Mutating a nanobody against a Burkholderiaceae DUF3331 protein

The target was a DUF3331 domain-containing protein from Burkholderiaceae, possibly just one domain of it.

Target sequence: MQTLAPAANGMRITILESSGDRLLVRWVESGKCHFGEQRWRLGIASRSGTCALSGQYIRRGQMVYRPAERPRPPNHTAMIAPEALAQRL

Starting nanobody, numbered sequentially along the chain: QVQLVESGGGLVQPGGSLRLSCVDSRSSKGKYIENWYRQAPGKERELVAALVYRNRTLYADSVKGRFTISRDNAKNTVYLQMRDLKPEDTAVYYCNLLDFANPELSPWGQGTQVTVSS

Modelled complex:
Amino acid sequence: MQTLAPAANGMRITILESSGDRLLVRWVESGKCHFGEQRWRLGIASRSGTCALSGQYIRRGQMVYRPAERPRPPNHTAMIAPEALAQRL
Amino acid sequence: QVQLVESGGGLVQPGGSLRLSCVDSRSSKGKYIENWYRQAPGKERELVAALVYRNRTLYADSVKGRFTISRDNAKNTVYLQMRDLKPEDTAVYYCNLLDFANPELSPWGQGTQVTVSS
């Protein structure tokens, strides 16, 4: 599994909207993928990893936002911890 | 003061059923995510089920089809109906009302023990 940690060169993530269990995310990963507006929803982490916004550790089984677009996007393993949204203000 | 009280745990044989209850004394009308977590000895606390804004449910893969989360709004009570219990379901179960805007207002109860003994 490839980690989408904030330290990755050329990576930018912007939270465009946050509404309950949904996010609208701008995801720019140079040379790989670009989403001007990508829908994310709350779900359960299927594996451990790191939050794409904060870099904090995420446990398997933890509640996280995940991409909810169909078909499955290139960044489908990416996760954002809900706590990271409150703390970025 | 917000108080969450879990009940309904106990000792049960494999294949059995239990219904856990979580009472929230504050009667808040705010938007919350009602959760059940569990923690087995030597393991991290893990999410079992969530009721997202009273209409969408989430379940851990290990409990899908066996556990059901629900709410009685009149009693401010959240339930976790557990069926077809297995030894790996043995844990302390905690309820939580999560408000992402004010995470410090998301208390944990003392938990209720569920033991599934073969």
């Amino acid at each position: 599994m490839q980690t989408l940690a904030p330290a990755a060169n050329g990576m930018r993530i912007t939270i465009l909207e946050s509404s309950g269990d949904r996010l609208l995310v701008r995801w720019v990963e140079s040379g790989k993928c670009h989403f001007g507006e990508q829908r994310w929803r709350l779900g359960i982490a299927s594996r451990s990893g790191t939050c794409a916004l904060s870099g904090q550790y995420i446990r398997r089984g933890q509640m996280v936002y995940r991409p909810a677009e169909r078909p499955r996007p290139p960044n489908h393993t990416a996760m954002i911890a809900p706590e990271a949204l409150a703390q970025r203000l | 003061q917000v108080q969450l009280v879990e009940s309904g745990g106990g000792l049960v044989q494999p294949g059995g059923s239990l219904r856990l209850s979580c009472v929230d004394s504050r009667s808040s009308k705010g938007k919350y995510i009602e959760n059940w977590y569990r923690q087995a000895p030597g393991k991290e606390r893990e999410l079992v089920a969530a009721l997202v804004y009273r209409n969408r449910t989430l379940y851990a893969d290990s409990v899908k089809g066996r556990f059901t989360i629900s709410r009685d709004n009149a009693k401010n009570t959240v339930y976790l109906q557990m069926r077809d219990l297995k030894p790996e379901d043995t844990a302390v179960y905690y309820c939580n009302l999560l408000d992402f805007a004010n995470p410090e207002l998301s208390p944990w109860g003392q938990g209720t023990q569920v033991t599934v003994s073969s």

Every structure and binding outcome here was computed from models of the complex, and none was measured.

Round 1 tried L58W/F100L, in the binder's CDR2 and CDR3. The starting design, the first incumbent, could not be placed reliably on the target, so neither old residue had dependable contacts. The pair was predicted to weaken binding. The variant's placement was also uncertain, leaving no contacts to explain why.

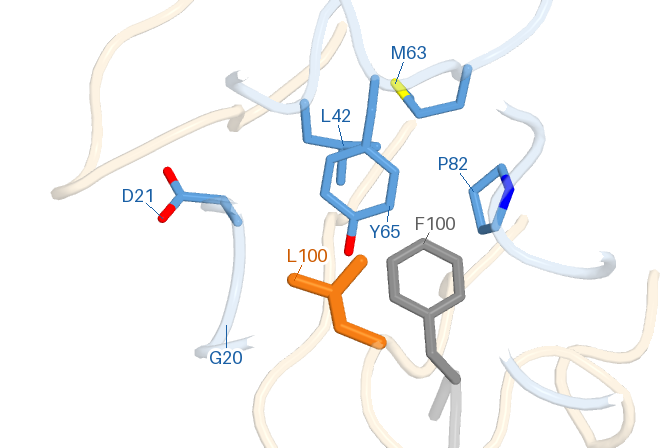
F100L near target G20, M63 and Y65, with the old side chain gray, the new one orange and target residues blue. Each close-up shows one of several predicted models, with close polar atoms joined by dashes; the text counts only contacts that most of the models share.

Round 2 made L58Y alone, replacing the same unplaced leucine with an aromatic ring. The binder was computed to be looser than the incumbent. Tyrosine may have been too bulky, but without a settled pose that was a guess.

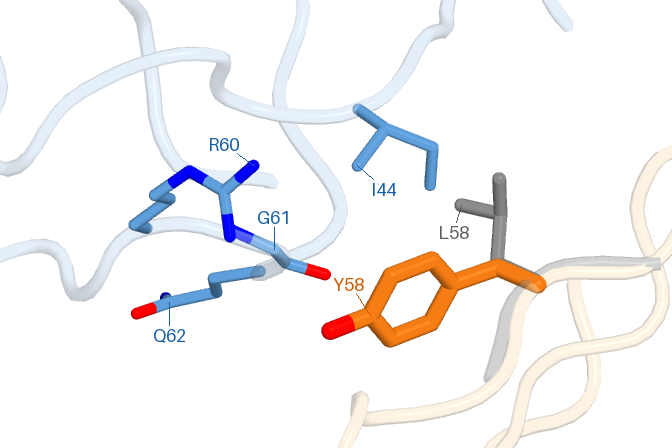
L58Y near target I44, G61 and Q62, with the old binder laid onto the new pose.

Round 3 was I33G/Y53R, removing a CDR1 side chain and putting a positive charge in CDR2, both at positions with no known partners. Against the incumbent, this left predicted binding about unchanged. The pose stayed uncertain and the starting design stayed in place.

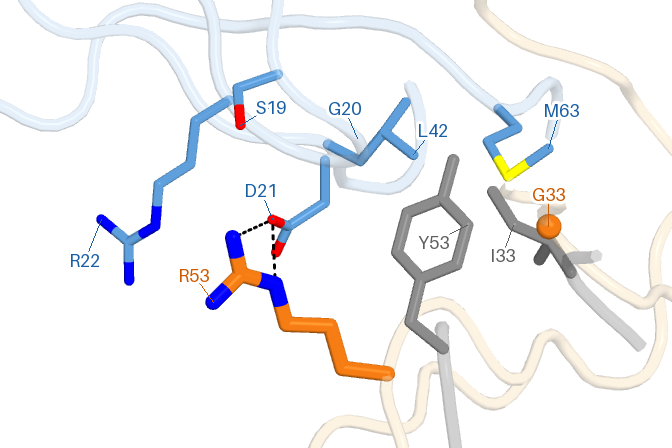
I33G/Y53R near target G20, D21, L42 and M63.

Round 4, Y32I/Y53P, replaced tyrosines in CDR1 and CDR2 whose contacts were likewise undefined. The binder was expected to engage the target about as readily as before. Its P53 rested against target G20, while I32 found no consistent partner. That contact brought no clear gain, and neither mutation was kept.

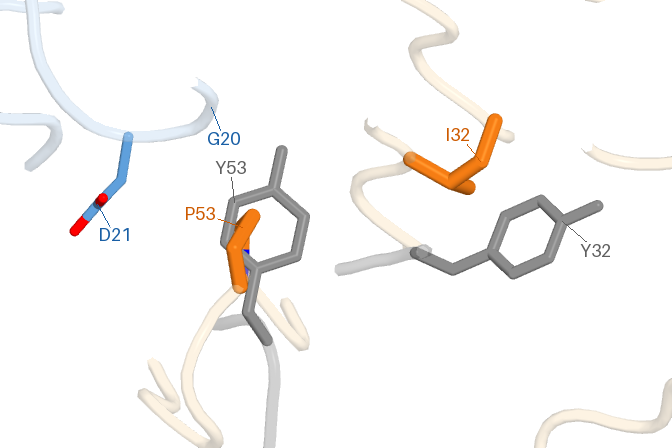
Y32I/Y53P near target G20 and D21.

Round 5 combined L58Y/P103L, the latter swapping a CDR3 proline, also without an assignable partner, for a more flexible hydrophobic residue. The binder ended up with worse predicted binding. No trustworthy pose emerged, and since L58Y had already lost alone, this said little about P103L.

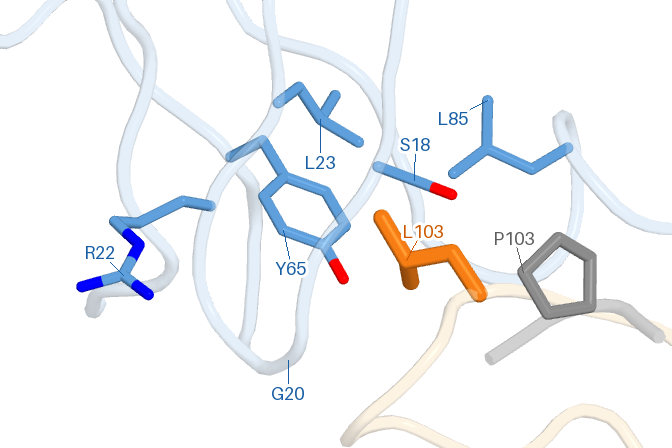
P103L near target S18, Y65 and L85, with the old binder laid onto the new pose.

Round 6 tried R56S/Y59Q, trading a charge and a ring in the still unplaced CDR2 for neutral polar groups. These mutations were predicted to weaken binding. The model gave no reliable contacts to account for it.

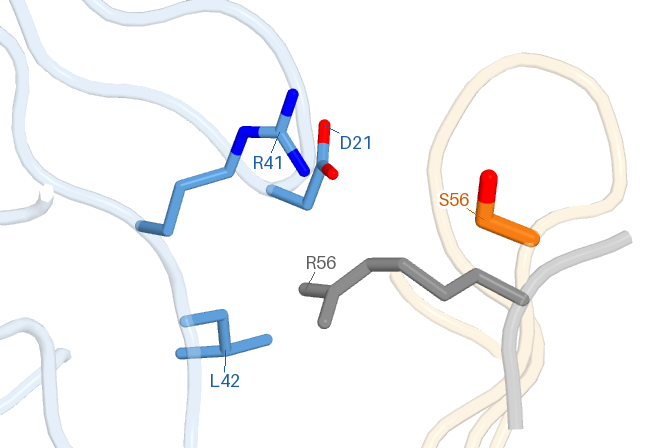
R56S near target D21, R41 and L42.

Round 7 changed the same two unplaced residues with R56E/Y59T, reversing the charge at 56. Binding was again computed to be looser than the incumbent's, with the pose unresolved. Both rounds were consistent with a useful arginine at 56, but both also removed the binder's Y59.

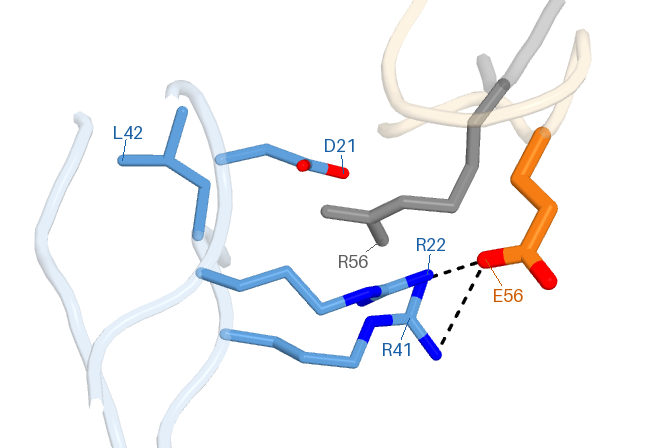
R56E near target D21, R22, R41 and L42.

Round 8 paired F100L/P103Y, at CDR3 positions that had no established contacts. Against the incumbent, this was predicted to make a better binder, and it took over with a well-defined pose. Binder L100 lay against target G20. Y103 hydrogen-bonded to target S18 and nestled among Y65, P82, L85 and L89. Tyrosine plausibly suited that spot by offering a ring to the nonpolar patch and a hydroxyl for polar contact, though neither mutation was tested alone.

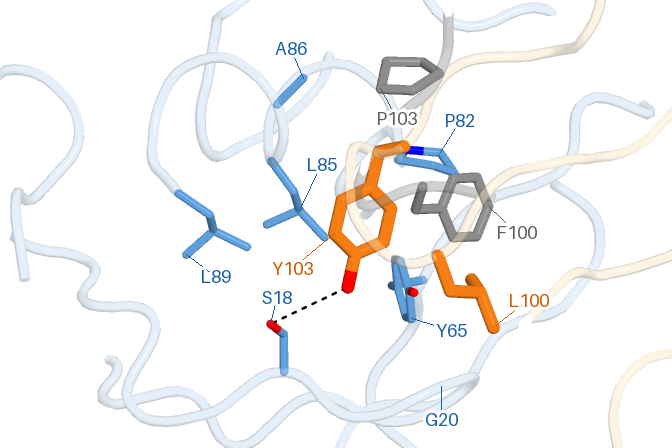
F100L/P103Y near target S18, G20, Y65, P82, L85 and L89, with the old binder laid onto the new pose.

Round 9 revisited L58Y on the new incumbent, where the leucine sat against G43 and I44 on a target strand. The binder was now expected to engage the target far less readily. It no longer settled into a dependable pose. Glycine lets a neighbor approach the backbone closely, and a large, rigid ring probably could not fit as leucine did.

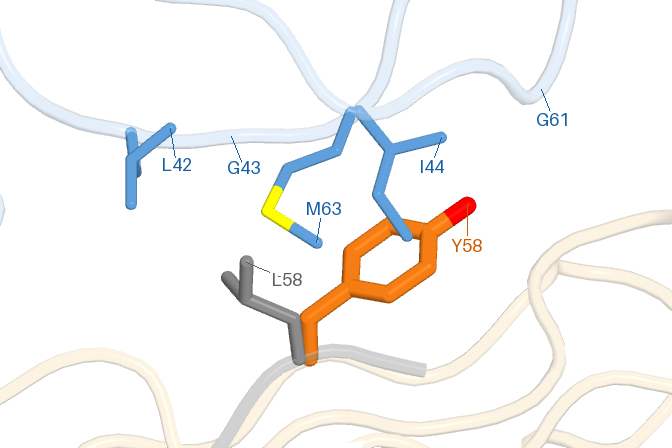
L58Y near target L42, G43 and I44, with the variant laid onto the earlier design's pose.

Round 10 was L98I/Y103W in CDR3. Binder L98 grazed target M63 and P82, while Y103 held the S18 hydrogen bond and its nonpolar patch. Predicted binding ended up worse. I98 only brushed M63, and W103 met target L42, P82 and E83, giving up S18, Y65, L85 and L89. The larger ring without a hydroxyl seemed a poor substitute, although L98I may have shared the blame.

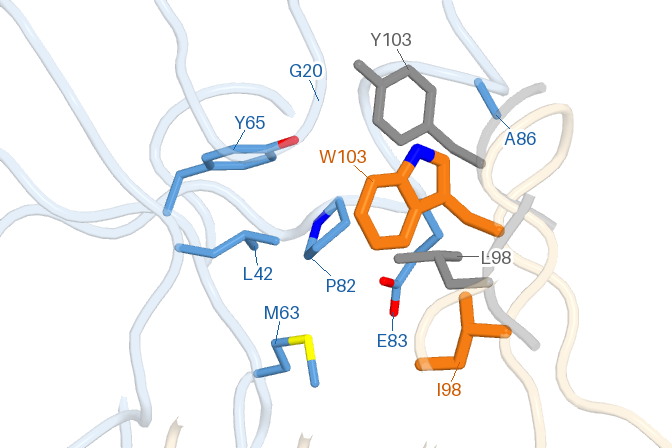
L98I/Y103W near target L42, M63, P82 and E83.

Round 11 tried L58S/Y59S. The binder's leucine covered target G43 and I44, whereas its tyrosine only skimmed I44. The pair was predicted to weaken binding severely, and the pose became unreliable. Losing the leucine's hydrophobic surface was the likelier cause, given how little the tyrosine touched.

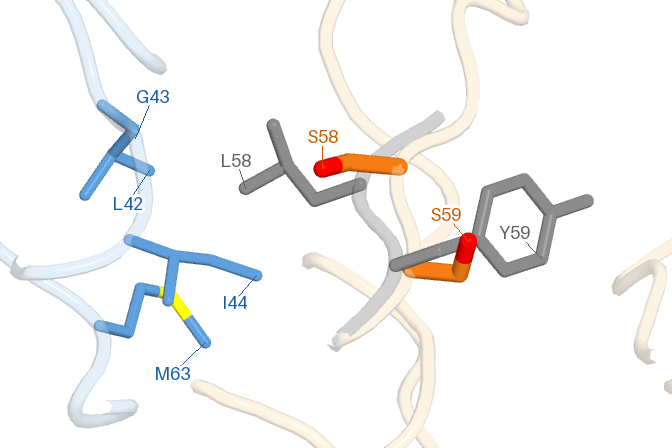
L58S/Y59S near target G43 and I44, with the variant laid onto the earlier design's pose.

Round 12 made A50E/V52P in CDR2, where A50 lightly touched target M63 and V52 leaned on target D21. The binder was computed to be much looser than the incumbent and could not be placed with confidence. A charge beside methionine could have been costly, as could a proline distorting the CDR2 backbone. The round did not separate them.

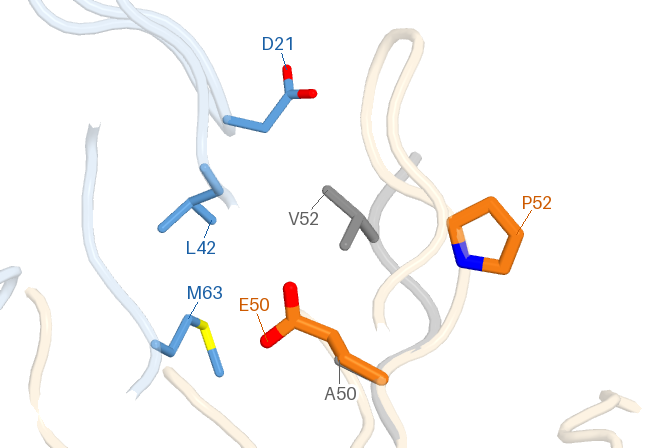
A50E/V52P near target D21, L42 and M63, with the variant laid onto the earlier design's pose.

Round 13 tested L58I, changing the branching of the side chain over target G43 and I44. Against the incumbent, predicted binding was about level. Isoleucine kept both contacts and added target L42, suggesting that an aliphatic group of this size was what mattered. Leucine was retained.

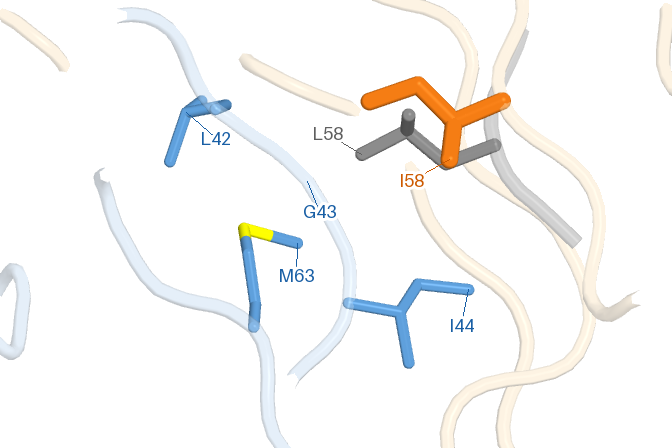
L58I near target L42, G43 and I44.

Round 14 introduced L105Y at a CDR3 position with no consistent target contact. The binder was now expected to bind more readily, and became the incumbent. Y105 reached target M63, and Y103 picked up target A86. The longer aromatic side chain probably bridged a gap, with methionine making a good partner for its ring.

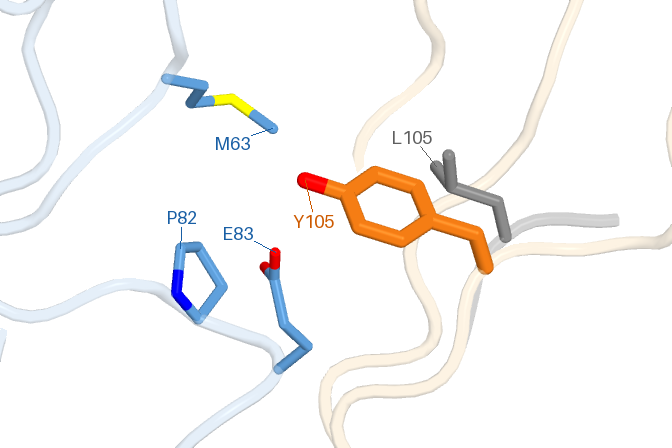
L105Y near target M63, P82 and E83.

Round 15 was L58N, putting an amide of similar size in place of the leucine on target G43 and I44. Predicted binding ended up far worse. N58 only grazed target L42 and G43, and binder R56 lost its contact with target R41. Set beside L58I, this suggested that the position needed hydrophobicity as well as suitable size.

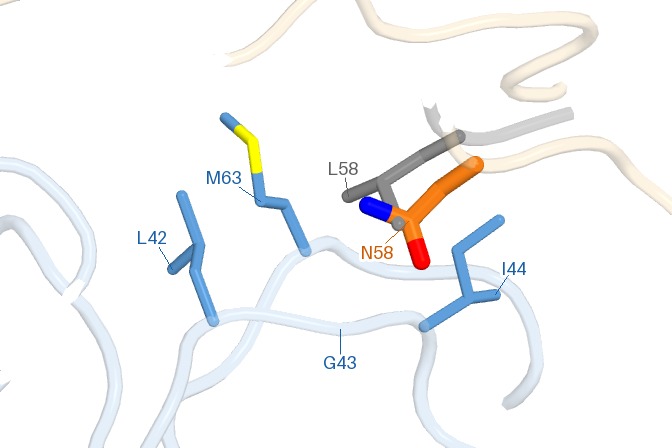
L58N near target L42, G43 and I44.

Round 16 tried N35Q at the end of CDR1, where asparagine only just reached target M63. This mutation was predicted to strengthen binding and was carried forward. Glutamine made fuller contact with M63, and binder V52 gained target L42. One extra methylene apparently supplied the missing reach while keeping the amide.

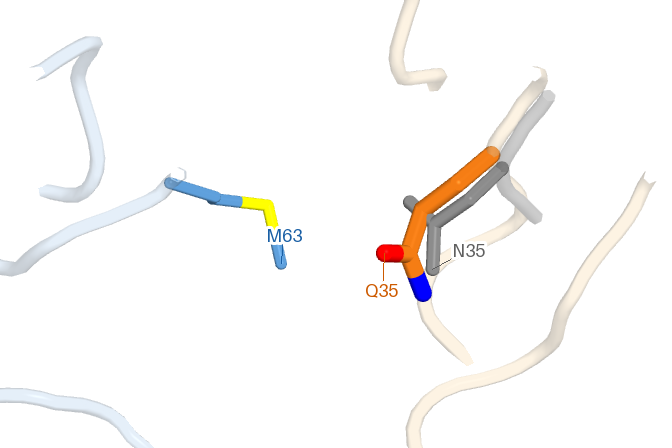
N35Q beside target M63.

Round 17 made Y53G/Y59R in CDR2, where Y53 rested on target D21 and Y59 skimmed target I44. The binder was computed to be tighter than the incumbent and replaced it. The contacts did not explain the gain. G53 had no steady partner, and the binder's new R59 still only skimmed I44. Binder V52, L58 and Y103 even lost target D21, L42 and P82, respectively. Glycine may have relaxed the loop, but neither mutation could be credited alone.

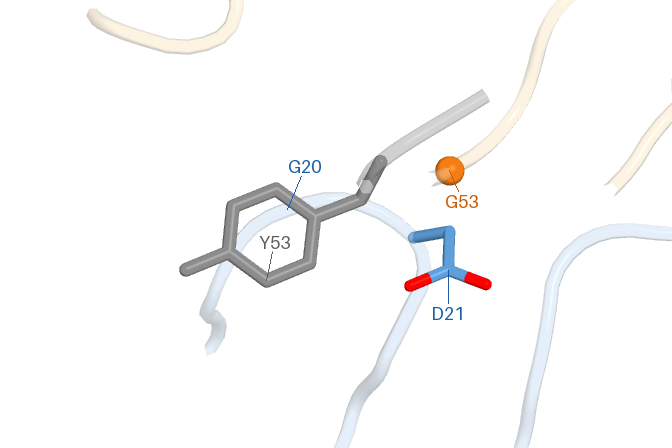
Y53G near target G20 and D21.

Round 18 combined L58T/Y105R. By then binder L58 touched target G43, I44 and M63, and Y105 touched M63 and E83. Against the incumbent, this was predicted to make a much poorer binder, with no reliable pose. Both mutations took nonpolar surface away from M63, which might have outweighed any attraction between arginine and E83.

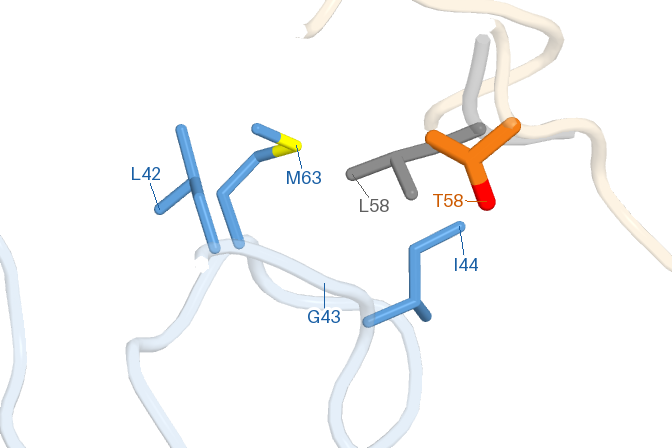
L58T near target G43, I44 and M63, with the variant laid onto the earlier design's pose.

Round 19 tested V52E, replacing the valine against target L42 with an acid. The binder was expected to engage the target far less readily, and its placement became uncertain. A carboxylate next to leucine and near target D21 probably suffered both desolvation and repulsion.

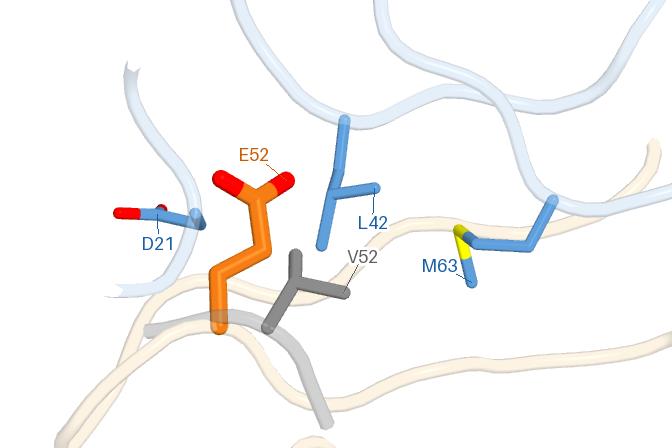
V52E near target D21, L42 and M63, with the variant laid onto the earlier design's pose.

The best design was the one from round 17, carrying N35Q/Y53G/Y59R/F100L/P103Y/L105Y. It had a confidently modelled interface and far better predicted binding than the start.

Final sequence: QVQLVESGGGLVQPGGSLRLSCVDSRSSKGKYIEQWYRQAPGKERELVAALVGRNRTLRADSVKGRFTISRDNAKNTVYLQMRDLKPEDTAVYYCNLLDLANYEYSPWGQGTQVTVSS

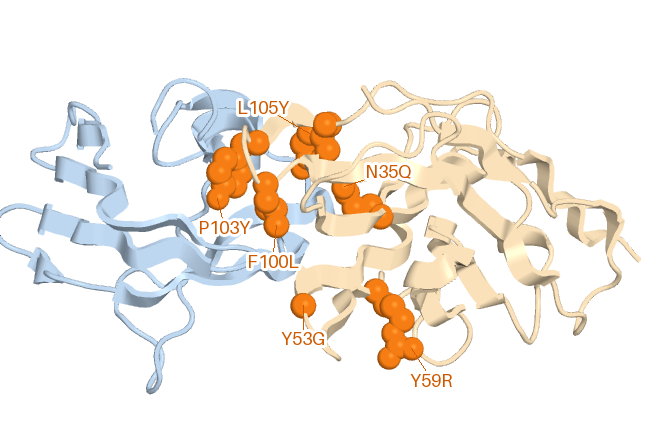
The final complex, with the target pale blue, the binder pale orange and side chains that differ from the start as orange spheres.

Overall, the predictions favored close, largely nonpolar coverage of the target's L42, G43, I44 and M63 strand surface. Binder I33, Q35, L47, L58 and Y105 all converged on M63, and longer side chains at 35 and 105 each helped. Position 58 favored leucine or isoleucine, while every variant with an aromatic or polar residue there fared worse. Position 52 did best left as valine against target L42.

In CDR3, the models favored tyrosine at 103, hydrogen-bonded to target S18 and set against Y65, L85 and L89, alongside L100 on target G20 and L98 on target P82. Polar contacts completed the interface. Binder R56 formed a salt bridge with target D21 and a hydrogen bond to the target's L42 backbone. Target R59 made a salt bridge with framework E44 and a backbone hydrogen bond with R45, though those two binder residues were never varied.

The predictions argued most clearly against a ring or polar group at 58 and an acid at 52. With less certainty, because they came in pairs, they also disfavored glutamate at 50, proline at 52, tryptophan at 103, arginine at 105 and the loss of R56.